The target was a ParE-like toxin domain protein from a bacterial type II toxin-antitoxin system, and the sequence used may cover only one domain. Its binding site ran along a helix and extended onto neighbouring strands, one of them rich in tyrosines.

Target sequence: MYEIRFTGAAGKYLKKVKEKGLRKAFQSALEEISSDPYIGELKTGDLAGVYCYNVYYSQTNYELAYKIYEEDGQMAVVILAGTRENFYNELKRYMK

Starting antibody Fv: VH: EVQLVQSGAEVKKPGASVKVSCKASGYTFTLYYMHWVRQAPGQGLEWIGYIKPKSGRTTYRRKFQGRVTMTADTSTSTVYMELSSLRSEDTAVYYCARGIYGMPKSDFEYWGQGTLVTVSS VL: DVQVTQSPSSLSASVGDRVTITCRSSQSRGLLGDSLDVSWYLHKPGKAPQLLIYETDSRASGVPDRFSGSGSGTDFTLTISSLQPEDFATYYCQQSYKLTTTFGQGTKVEIK

Folding the sequences together gives this model.
């Protein structure tokens, strides 16, 4: 439904993921977002306008951050992907 | 030690509804999707849809959209599948199934024992 | 929805024979550009299906070495290297794409 696009940062992270199962977990999450991008948690404050979606795989929490565009050719632009620990600090830097 | 235990066989008349339960144990219920698959006599396996128990989000095969409803009760680790407006061609064994990983993609390693639903006048 | 077609629909073979079942899919790649995978199942009347192969070529727990999977893109194969009496059953391939799952129509393997 929604077209999925990636920023350079998100694309680099996802290219570096080599574990087949984890790649499939991210693929499945992206399919869910494409079907309904409003399933993510809408952030506020410094991250206003950003949606985050948690991907749980092999006892680790991963995050996808994206923005939704409702113009002609609806899309979700994935701006960052990563593990939870440093994710929100990186996301805040990206947004500045 | 993963177990999926389904409710017993059902006999229904055309036009009725049936609700099949699947009680899960041996794993963290909210981390995995639960799928439903059926097999009618003389037919192949047919995927119906899935539910993510934590959120209640569902995806159904188009053929079943509007007739199937899946729900989950996290307090009892139980998933339910309700199929309405039953027809004779809905006679089948219905299975709940869980994949290896906590993702919608399905490599179904664990299956319930199956529930025979018979629709006859 | 993805379409998945198995070949053959049925076959007869003797104990010890090498058996090959093929699976063709209408969809070759996922959103990340990777080839999509298939799973293979064994199903006997009165029993739940049993996962044999996941992720195209990985054997599920407890599955004997005689079962192997291969393929990529749209073409996939299940091979039984030396058919045993317990292997007569119906075999299904399965693929998931865009949140939906499709089984092939099945291949019945009968032992002569």

All structures and all effects of sequence changes described here were predicted by computation, and none was measured. Residues are numbered sequentially along each chain, not by an antibody scheme. Binder residues are marked VH or VL, and unmarked residues belong to the target.

In the starting design, CDR-L1, CDR-L3 and CDR-H3 lay against the helix, while CDR-H1 and CDR-H3 reached the target's Tyr56 and Tyr57. Each mutant was compared with the reference, meaning the best design up to that point.

## Mutant 1: VH 31 and VL 32

Phenylalanine in place of VH Leu31, together with asparagine in place of VL Leu32, reduced predicted binding. The CDR-H1 leucine had rested on target Tyr56, and the CDR-L1 leucine on Arg23, Gln27 and Leu30. The mutant could not be placed reliably on the target. Added bulk at the first position or lost hydrophobic surface at the second could have been responsible, and the starting design remained the reference.

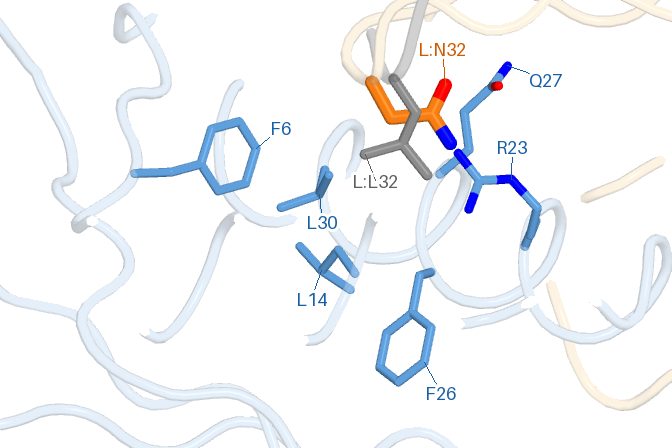
Asparagine (orange, new) in place of VL Leu32 (gray, old), with target residues including Arg23, Gln27 and Leu30 in blue. Each close-up shows one of several predicted models, with close polar atoms joined by dashes; a bond that most other predictions lack is treated as absent in the text.

## Mutant 2: VL 31

With isoleucine in place of VL Leu31, the modelled interface improved. This CDR-L1 residue kept its contacts with target Leu30 and Glu31 and now also reached Ile4 on the adjacent strand. Isoleucine branches closer to the backbone, which may have suited this hydrophobic patch enough to offset the loss of a backbone hydrogen bond between VL Lys98 and Glu31. The mutant became the reference.

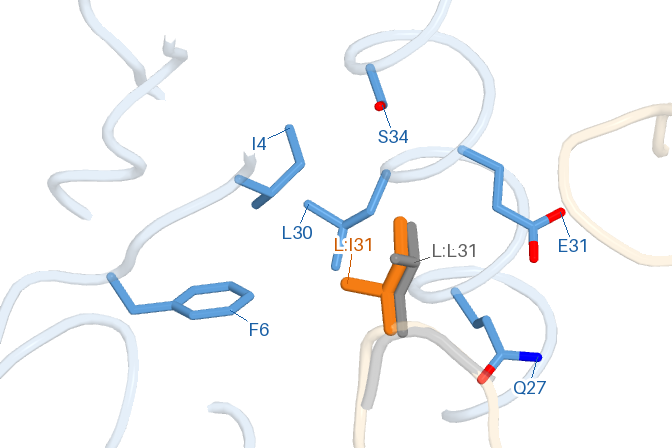
Isoleucine in place of VL Leu31, beside target Ile4, Leu30 and Glu31.

## Mutant 3: VH 103

Glutamate in place of VH Met103 was predicted to impair binding and was not kept. The methionine, in CDR-H3, had lain against the small helix residues Ala25 and Ser28. No dependable structure emerged for the mutant, but a plausible explanation was the cost of partly burying a carboxylate where a flexible, nonpolar side chain had been.

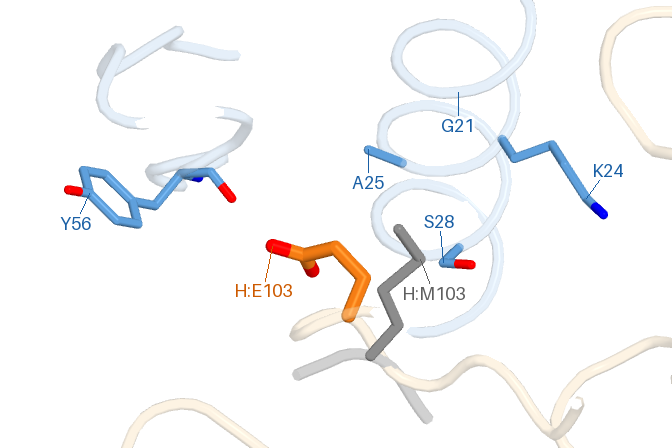
Glutamate in place of VH Met103, near target Lys24, Ala25 and Ser28.

## Mutant 4: VH 104 and VH 105

Leucine in place of VH Pro104 and serine in place of VH Lys105 made the modelled interaction stronger. Within CDR-H3, the proline's contact with target Glu32 gave way to a backbone hydrogen bond with Ser28. The lysine had only grazed Ser28, and the serine made no lasting contact.

Elsewhere, VL Ile31 shifted from Glu31 to Gln27, VL Leu99 gained Ser35, and VL Asp37 lost its salt bridge to Lys24. Freeing the loop's backbone or removing a positive charge could each have helped. Both substitutions were carried forward.

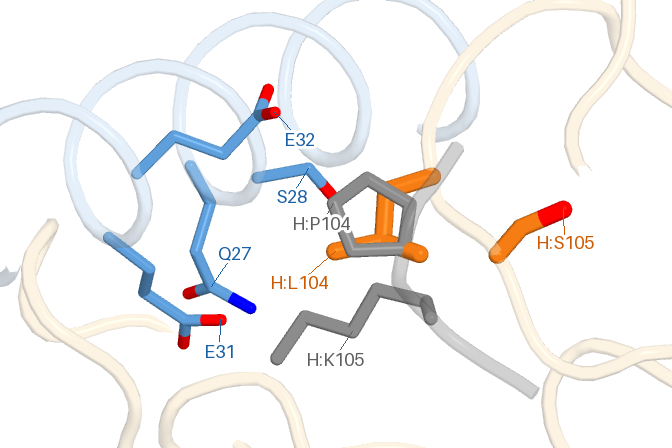
Leucine in place of VH Pro104 and serine in place of VH Lys105, with target Gln27, Ser28, Glu31 and Glu32.

## Mutant 5: VH 104 and VL 31

Proline in place of VH Leu104 and leucine in place of VL Ile31 left predicted binding essentially unchanged. The proline leaned on target Ser28 and Glu32 without the backbone hydrogen bond. VL Leu31 gave up Ile4, but touched Leu30 and Glu31 and formed a backbone hydrogen bond with Gln27.

The reference stood. This mutant differed from the start only by VH Ser105, which suggested that the serine was useful in itself. It may have relieved repulsion, since VH Lys105 had sat close to target Lys24 in the starting design.

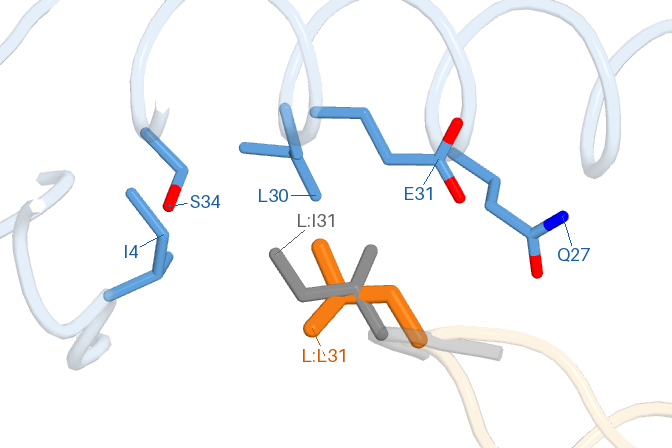
Leucine in place of VL Ile31, shown with target Ile4, Gln27, Leu30 and Glu31.

## Mutant 6: VL 99

Glycine in place of VL Leu99 weakened the modelled interaction. The CDR-L3 leucine had covered target Glu31, Glu32 and Ser35, whereas glycine merely brushed Glu31 and Ser35. CDR-L1 picked up contacts with Phe6 and Leu14, but VH Tyr101 left Tyr57. Even this polar end of the helix appeared to reward a nonpolar side chain, perhaps through the methylene groups of its glutamates. The leucine was retained.

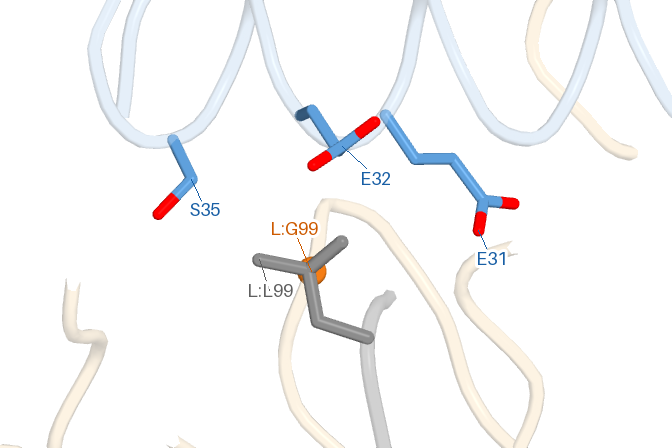
Glycine in place of VL Leu99, opposite target Glu31, Glu32 and Ser35.

## Mutant 7: VL 31 and VL 32

With valine in place of VL Ile31 and asparagine in place of VL Leu32, the design was far less likely to bind, by the model. Between them, the replaced residues had covered target Ile4, Phe26, Gln27 and Leu30. The mutant's position on the target was uncertain. Shortening one side chain while making its neighbour polar probably removed too much hydrophobic surface from CDR-L1, and neither change was kept.

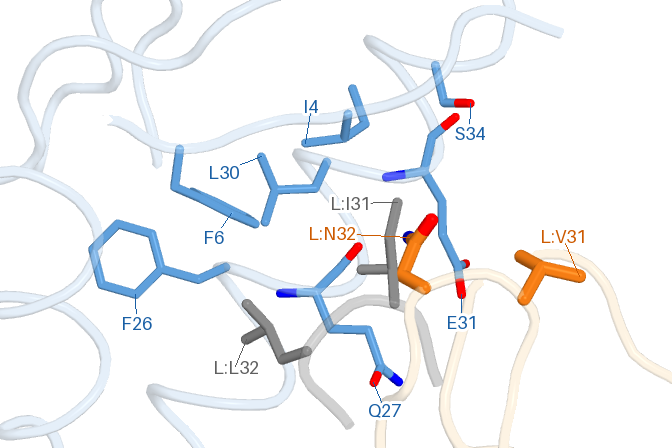
Valine in place of VL Ile31 and asparagine in place of VL Leu32, overlaid on the earlier design's pose near target Ile4, Phe26, Gln27 and Leu30.

## Mutant 8: VL 100

Isoleucine in place of VL Thr100 made no appreciable difference to predicted binding. Although this CDR-L3 position adjoined VL Leu99, neither side chain engaged the target consistently, which probably explained the indifference. The reference kept its threonine.

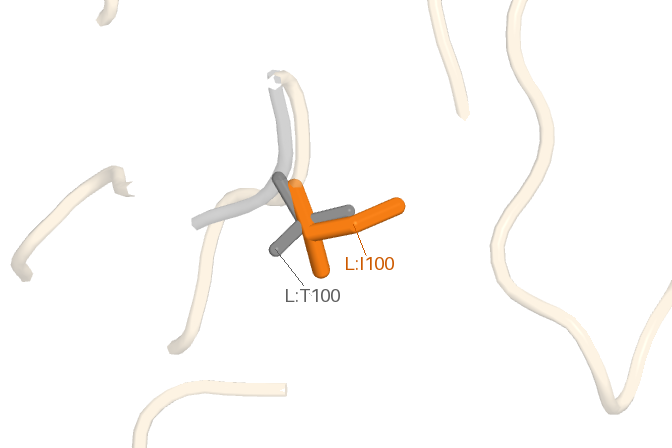
Isoleucine in place of VL Thr100, with no target residue near enough to draw.

## Mutant 9: VH 104 and VL 36

Arginine in place of VH Leu104, combined with lysine in place of VL Leu36, greatly improved predicted binding. Where VH Leu104 had offered only a backbone hydrogen bond, arginine bonded to both the backbone and side chain of target Ser28 and lay against Ser28 and Glu32. Its long, positively charged side chain is a good hydrogen-bond donor and seemed well matched to this polar, acidic stretch. In CDR-L1, VL Leu36 had scarcely reached Gln27, and the lysine found no regular partner.

Other contacts shifted too. VH Tyr32 gained Tyr56, VH Tyr33 hydrogen-bonded to Tyr53 and VH Tyr101 reached Gly21, while VH Met103 left Lys24 and Ala25 and VL Ile31 left Gln27. The new direct contacts were the arginine's, but neither substitution was tested alone, so the gain belonged to the pair. Both entered the reference.

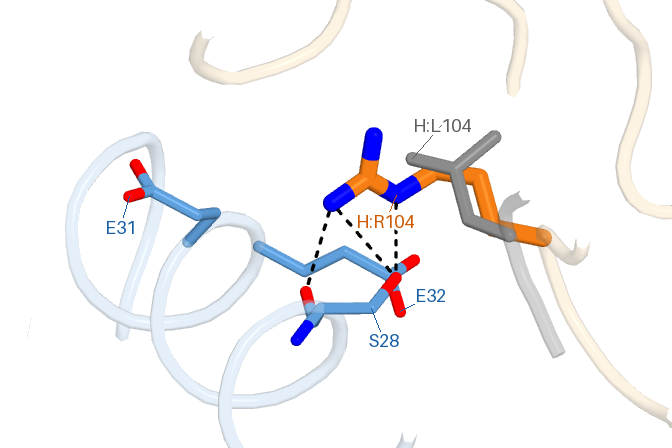
Arginine in place of VH Leu104, alongside target Ser28, Glu31 and Glu32.

## Mutant 10: VH 104 and VL 31

When valine was put in place of both VH Arg104 and VL Ile31, the modelled interface deteriorated sharply. VH Val104 still touched target Glu32 but had no side-chain donor for Ser28. VL Val31 held Ile4 and Leu30 but missed Phe6 and Glu31, which isoleucine reached in the current reference. VH Met103 also lost Tyr53 and Tyr56, and VL Leu32 lost Leu14. Shorter reach at either position could have contributed, and the mutant was set aside.

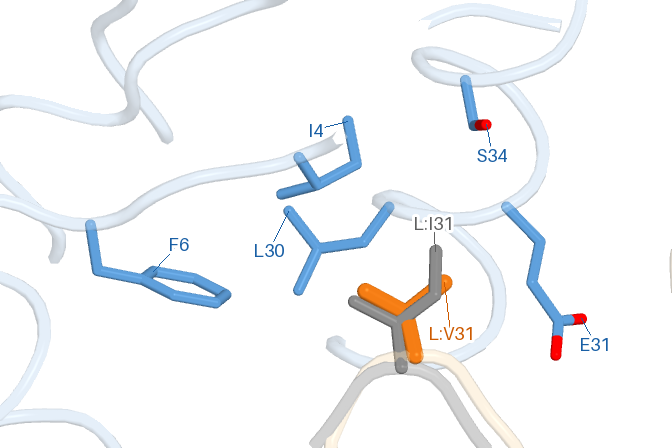
Valine in place of VL Ile31, facing target Ile4, Phe6, Leu30 and Glu31.

## Mutant 11: VH 101 and VL 99

Proline in place of VH Tyr101 and glycine in place of VL Leu99 made the modelled interaction much weaker. The CDR-H3 tyrosine had spanned target Gly21 and Tyr57, and proline held neither. Glycine again gave up most of the leucine's cover of Glu31, Glu32 and Ser35. VH Lys52 lost its hydrogen bond to Tyr53, and VH Met103 came away from Tyr53 and Tyr56.

The glycine alone had cost less, suggesting that the proline added to the damage, although that comparison involved an earlier reference. Neither substitution was adopted.

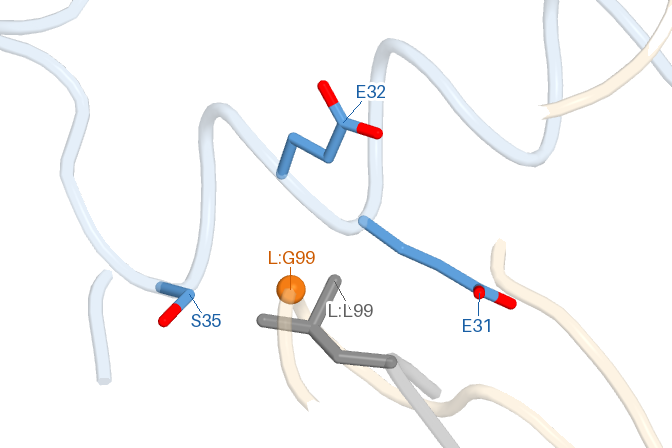
Glycine in place of VL Leu99, with target Glu31, Glu32 and Ser35.

## Mutant 12: VH 31 and VL 31

Asparagine in place of VH Leu31 and arginine in place of VL Ile31 were predicted to impair binding severely. The asparagine preserved the contact with target Tyr56. The arginine stayed on Leu30 and Glu31, adding a salt bridge to Glu31 and a hydrogen bond to Ser34, but abandoned Ile4 and Phe6. VL Glu55 also lost Lys24. The new polar bonds may have been poor compensation for hydrophobic packing, though a cost from the asparagine could not be excluded. The reference stayed as it was.

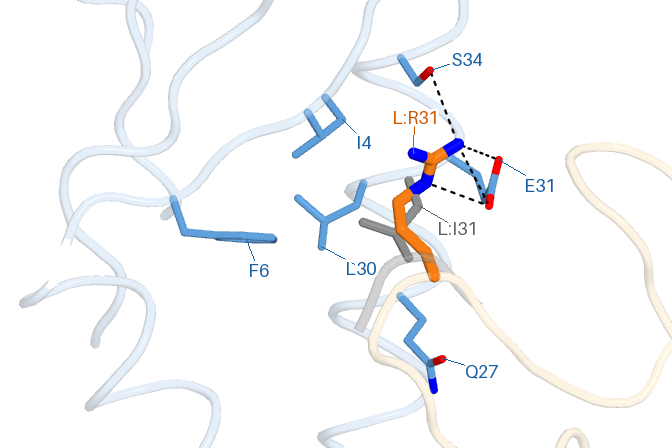
Arginine in place of VL Ile31, among target Ile4, Phe6, Glu31 and Ser34.

## Mutant 13: VL 33 and VL 34

With lysine in place of VL Gly33 and histidine in place of VL Asp34, predicted binding was greatly reduced. In CDR-L1, the glycine had been in marginal contact with target Gln27, and the aspartate had formed a salt bridge with Arg23. The mutant yielded no trustworthy arrangement. Removing an acid and adding a base near Arg23 was probably unfavourable, and losing glycine's flexibility may have strained the loop. Both changes were dropped.

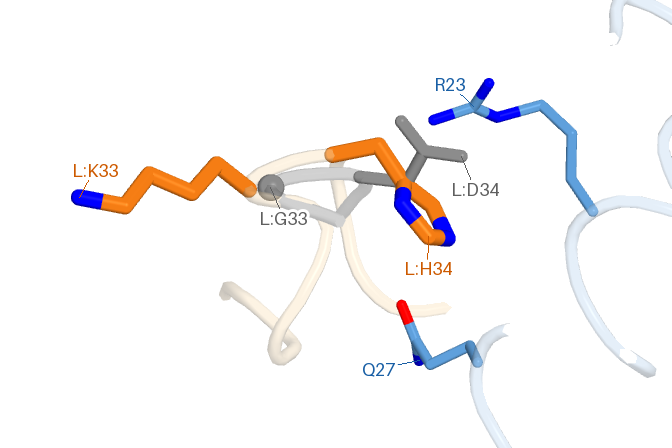
Lysine in place of VL Gly33 and histidine in place of VL Asp34, near target Arg23 and Gln27.

## Mutant 14: VH 104 and VL 32

Tyrosine in place of VH Arg104 and aspartate in place of VL Leu32 left the design much less likely to bind, by the model. The arginine had hydrogen-bonded to target Ser28, while the leucine had nestled among Phe6, Leu14, Gln27 and Leu30, with a backbone hydrogen bond to Gln27. The new contacts were too uncertain to interpret. A charge in that hydrophobic patch would be expected to be costly, and a rigid ring might not reproduce arginine's bonds. Neither was carried forward.

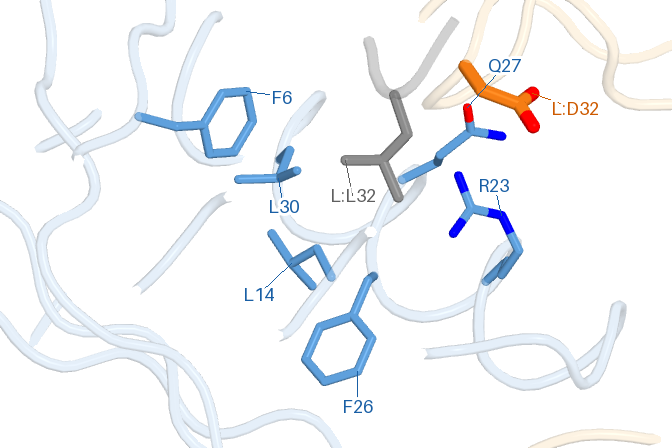
Aspartate in place of VL Leu32, superimposed on the earlier design's pose with target Phe6, Leu14, Gln27 and Leu30.

## Mutant 15: VH 57 and VL 32

Threonine in place of VH Arg57 and phenylalanine in place of VL Leu32 caused a large deterioration in the modelled interface. The CDR-H2 arginine had formed a salt bridge with target Asp36 and rested on Ile39, and threonine did neither. Phenylalanine kept Leu14, Gln27 and Leu30 and added Arg23 and Phe26, but lost Phe6 and the backbone hydrogen bond to Gln27. VL Lys98 also left Met1. The missing charge pair, a poorer fit of the ring, or both could have been the cause, and the reference was retained.

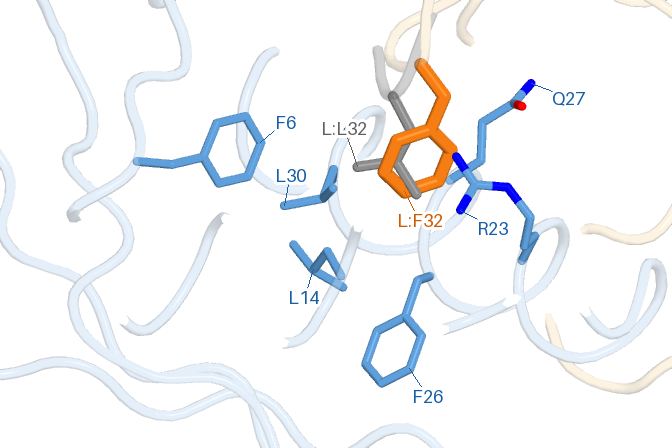
Phenylalanine in place of VL Leu32, with target Phe6, Leu14, Arg23, Phe26, Gln27 and Leu30.

## Mutant 16: VH 102

Arginine in place of VH Gly102 reduced predicted binding. The CDR-H3 glycine had only skimmed target Tyr56, whereas arginine pressed against it and formed a hydrogen bond. VH Met103 regained Lys24 and Ala25, and VH Arg104 added a backbone hydrogen bond to Ser28. However, VH Leu31 and VH Tyr32 both lost Tyr56, and VH Tyr33 lost its packing against Glu32. The large side chain seemed to win its contacts at the expense of CDR-H1, and the glycine was kept.

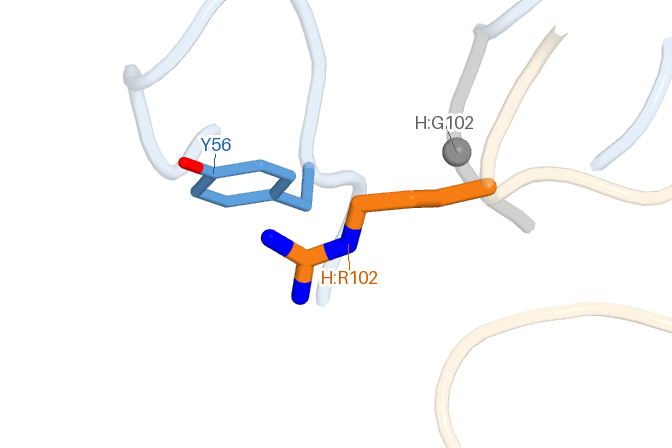
Arginine in place of VH Gly102, next to target Tyr56.

## The resulting design

Mutant 9 was the best overall, with predicted binding far stronger than at the start. It carried arginine in place of VH Pro104, serine in place of VH Lys105, isoleucine in place of VL Leu31 and lysine in place of VL Leu36.

Final sequence: VH: EVQLVQSGAEVKKPGASVKVSCKASGYTFTLYYMHWVRQAPGQGLEWIGYIKPKSGRTTYRRKFQGRVTMTADTSTSTVYMELSSLRSEDTAVYYCARGIYGMRSSDFEYWGQGTLVTVSS VL: DVQVTQSPSSLSASVGDRVTITCRSSQSRGILGDSKDVSWYLHKPGKAPQLLIYETDSRASGVPDRFSGSGSGTDFTLTISSLQPEDFATYYCQQSYKLTTTFGQGTKVEIK

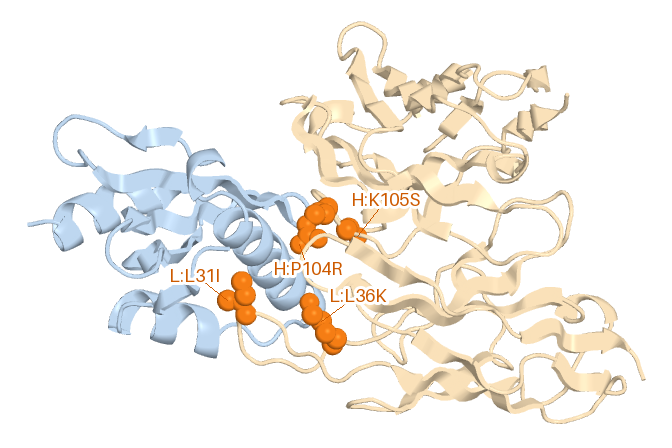
The whole final complex, with the target in pale blue, the binder in pale orange and the side chains that differ from the start as orange spheres.

## What the predictions favoured

The predictions favoured medium-sized aliphatic side chains on the target patch formed by Ile4, Phe6, Leu14 and Leu30: isoleucine or leucine at VL 31, with isoleucine ahead in the direct comparison, and leucine at VL 32. Every mutant with a smaller, polar, charged or aromatic replacement there fared worse, although each carried a second substitution.

Along the helix, the preferred design had arginine at VH 104 against Ser28 and Glu32, leucine at VL 99 over Glu31, Glu32 and Ser35, and a small neutral residue at VH 105. VL Lys36 arrived with the arginine, and its own contribution was unresolved. On the strand from Tyr53 to Tyr57, the favoured combination was aromatic VH Tyr101 and nonpolar VH Met103, with VH Gly102 apparently leaving room for CDR-H1.

Charges were complementary at both ends of the site. VL Asp34, VL Glu55 and VH Asp107 faced the basic cluster of Lys20, Arg23 and Lys24, while VH Arg57 paired with Asp36, though none of these was tested alone. On balance, the predictions argued against breaking those pairings, adding positive charge near the basic cluster, placing an acid at VH 103, stripping the side chain from VL 99, or gaining polar bonds by displacing existing packing.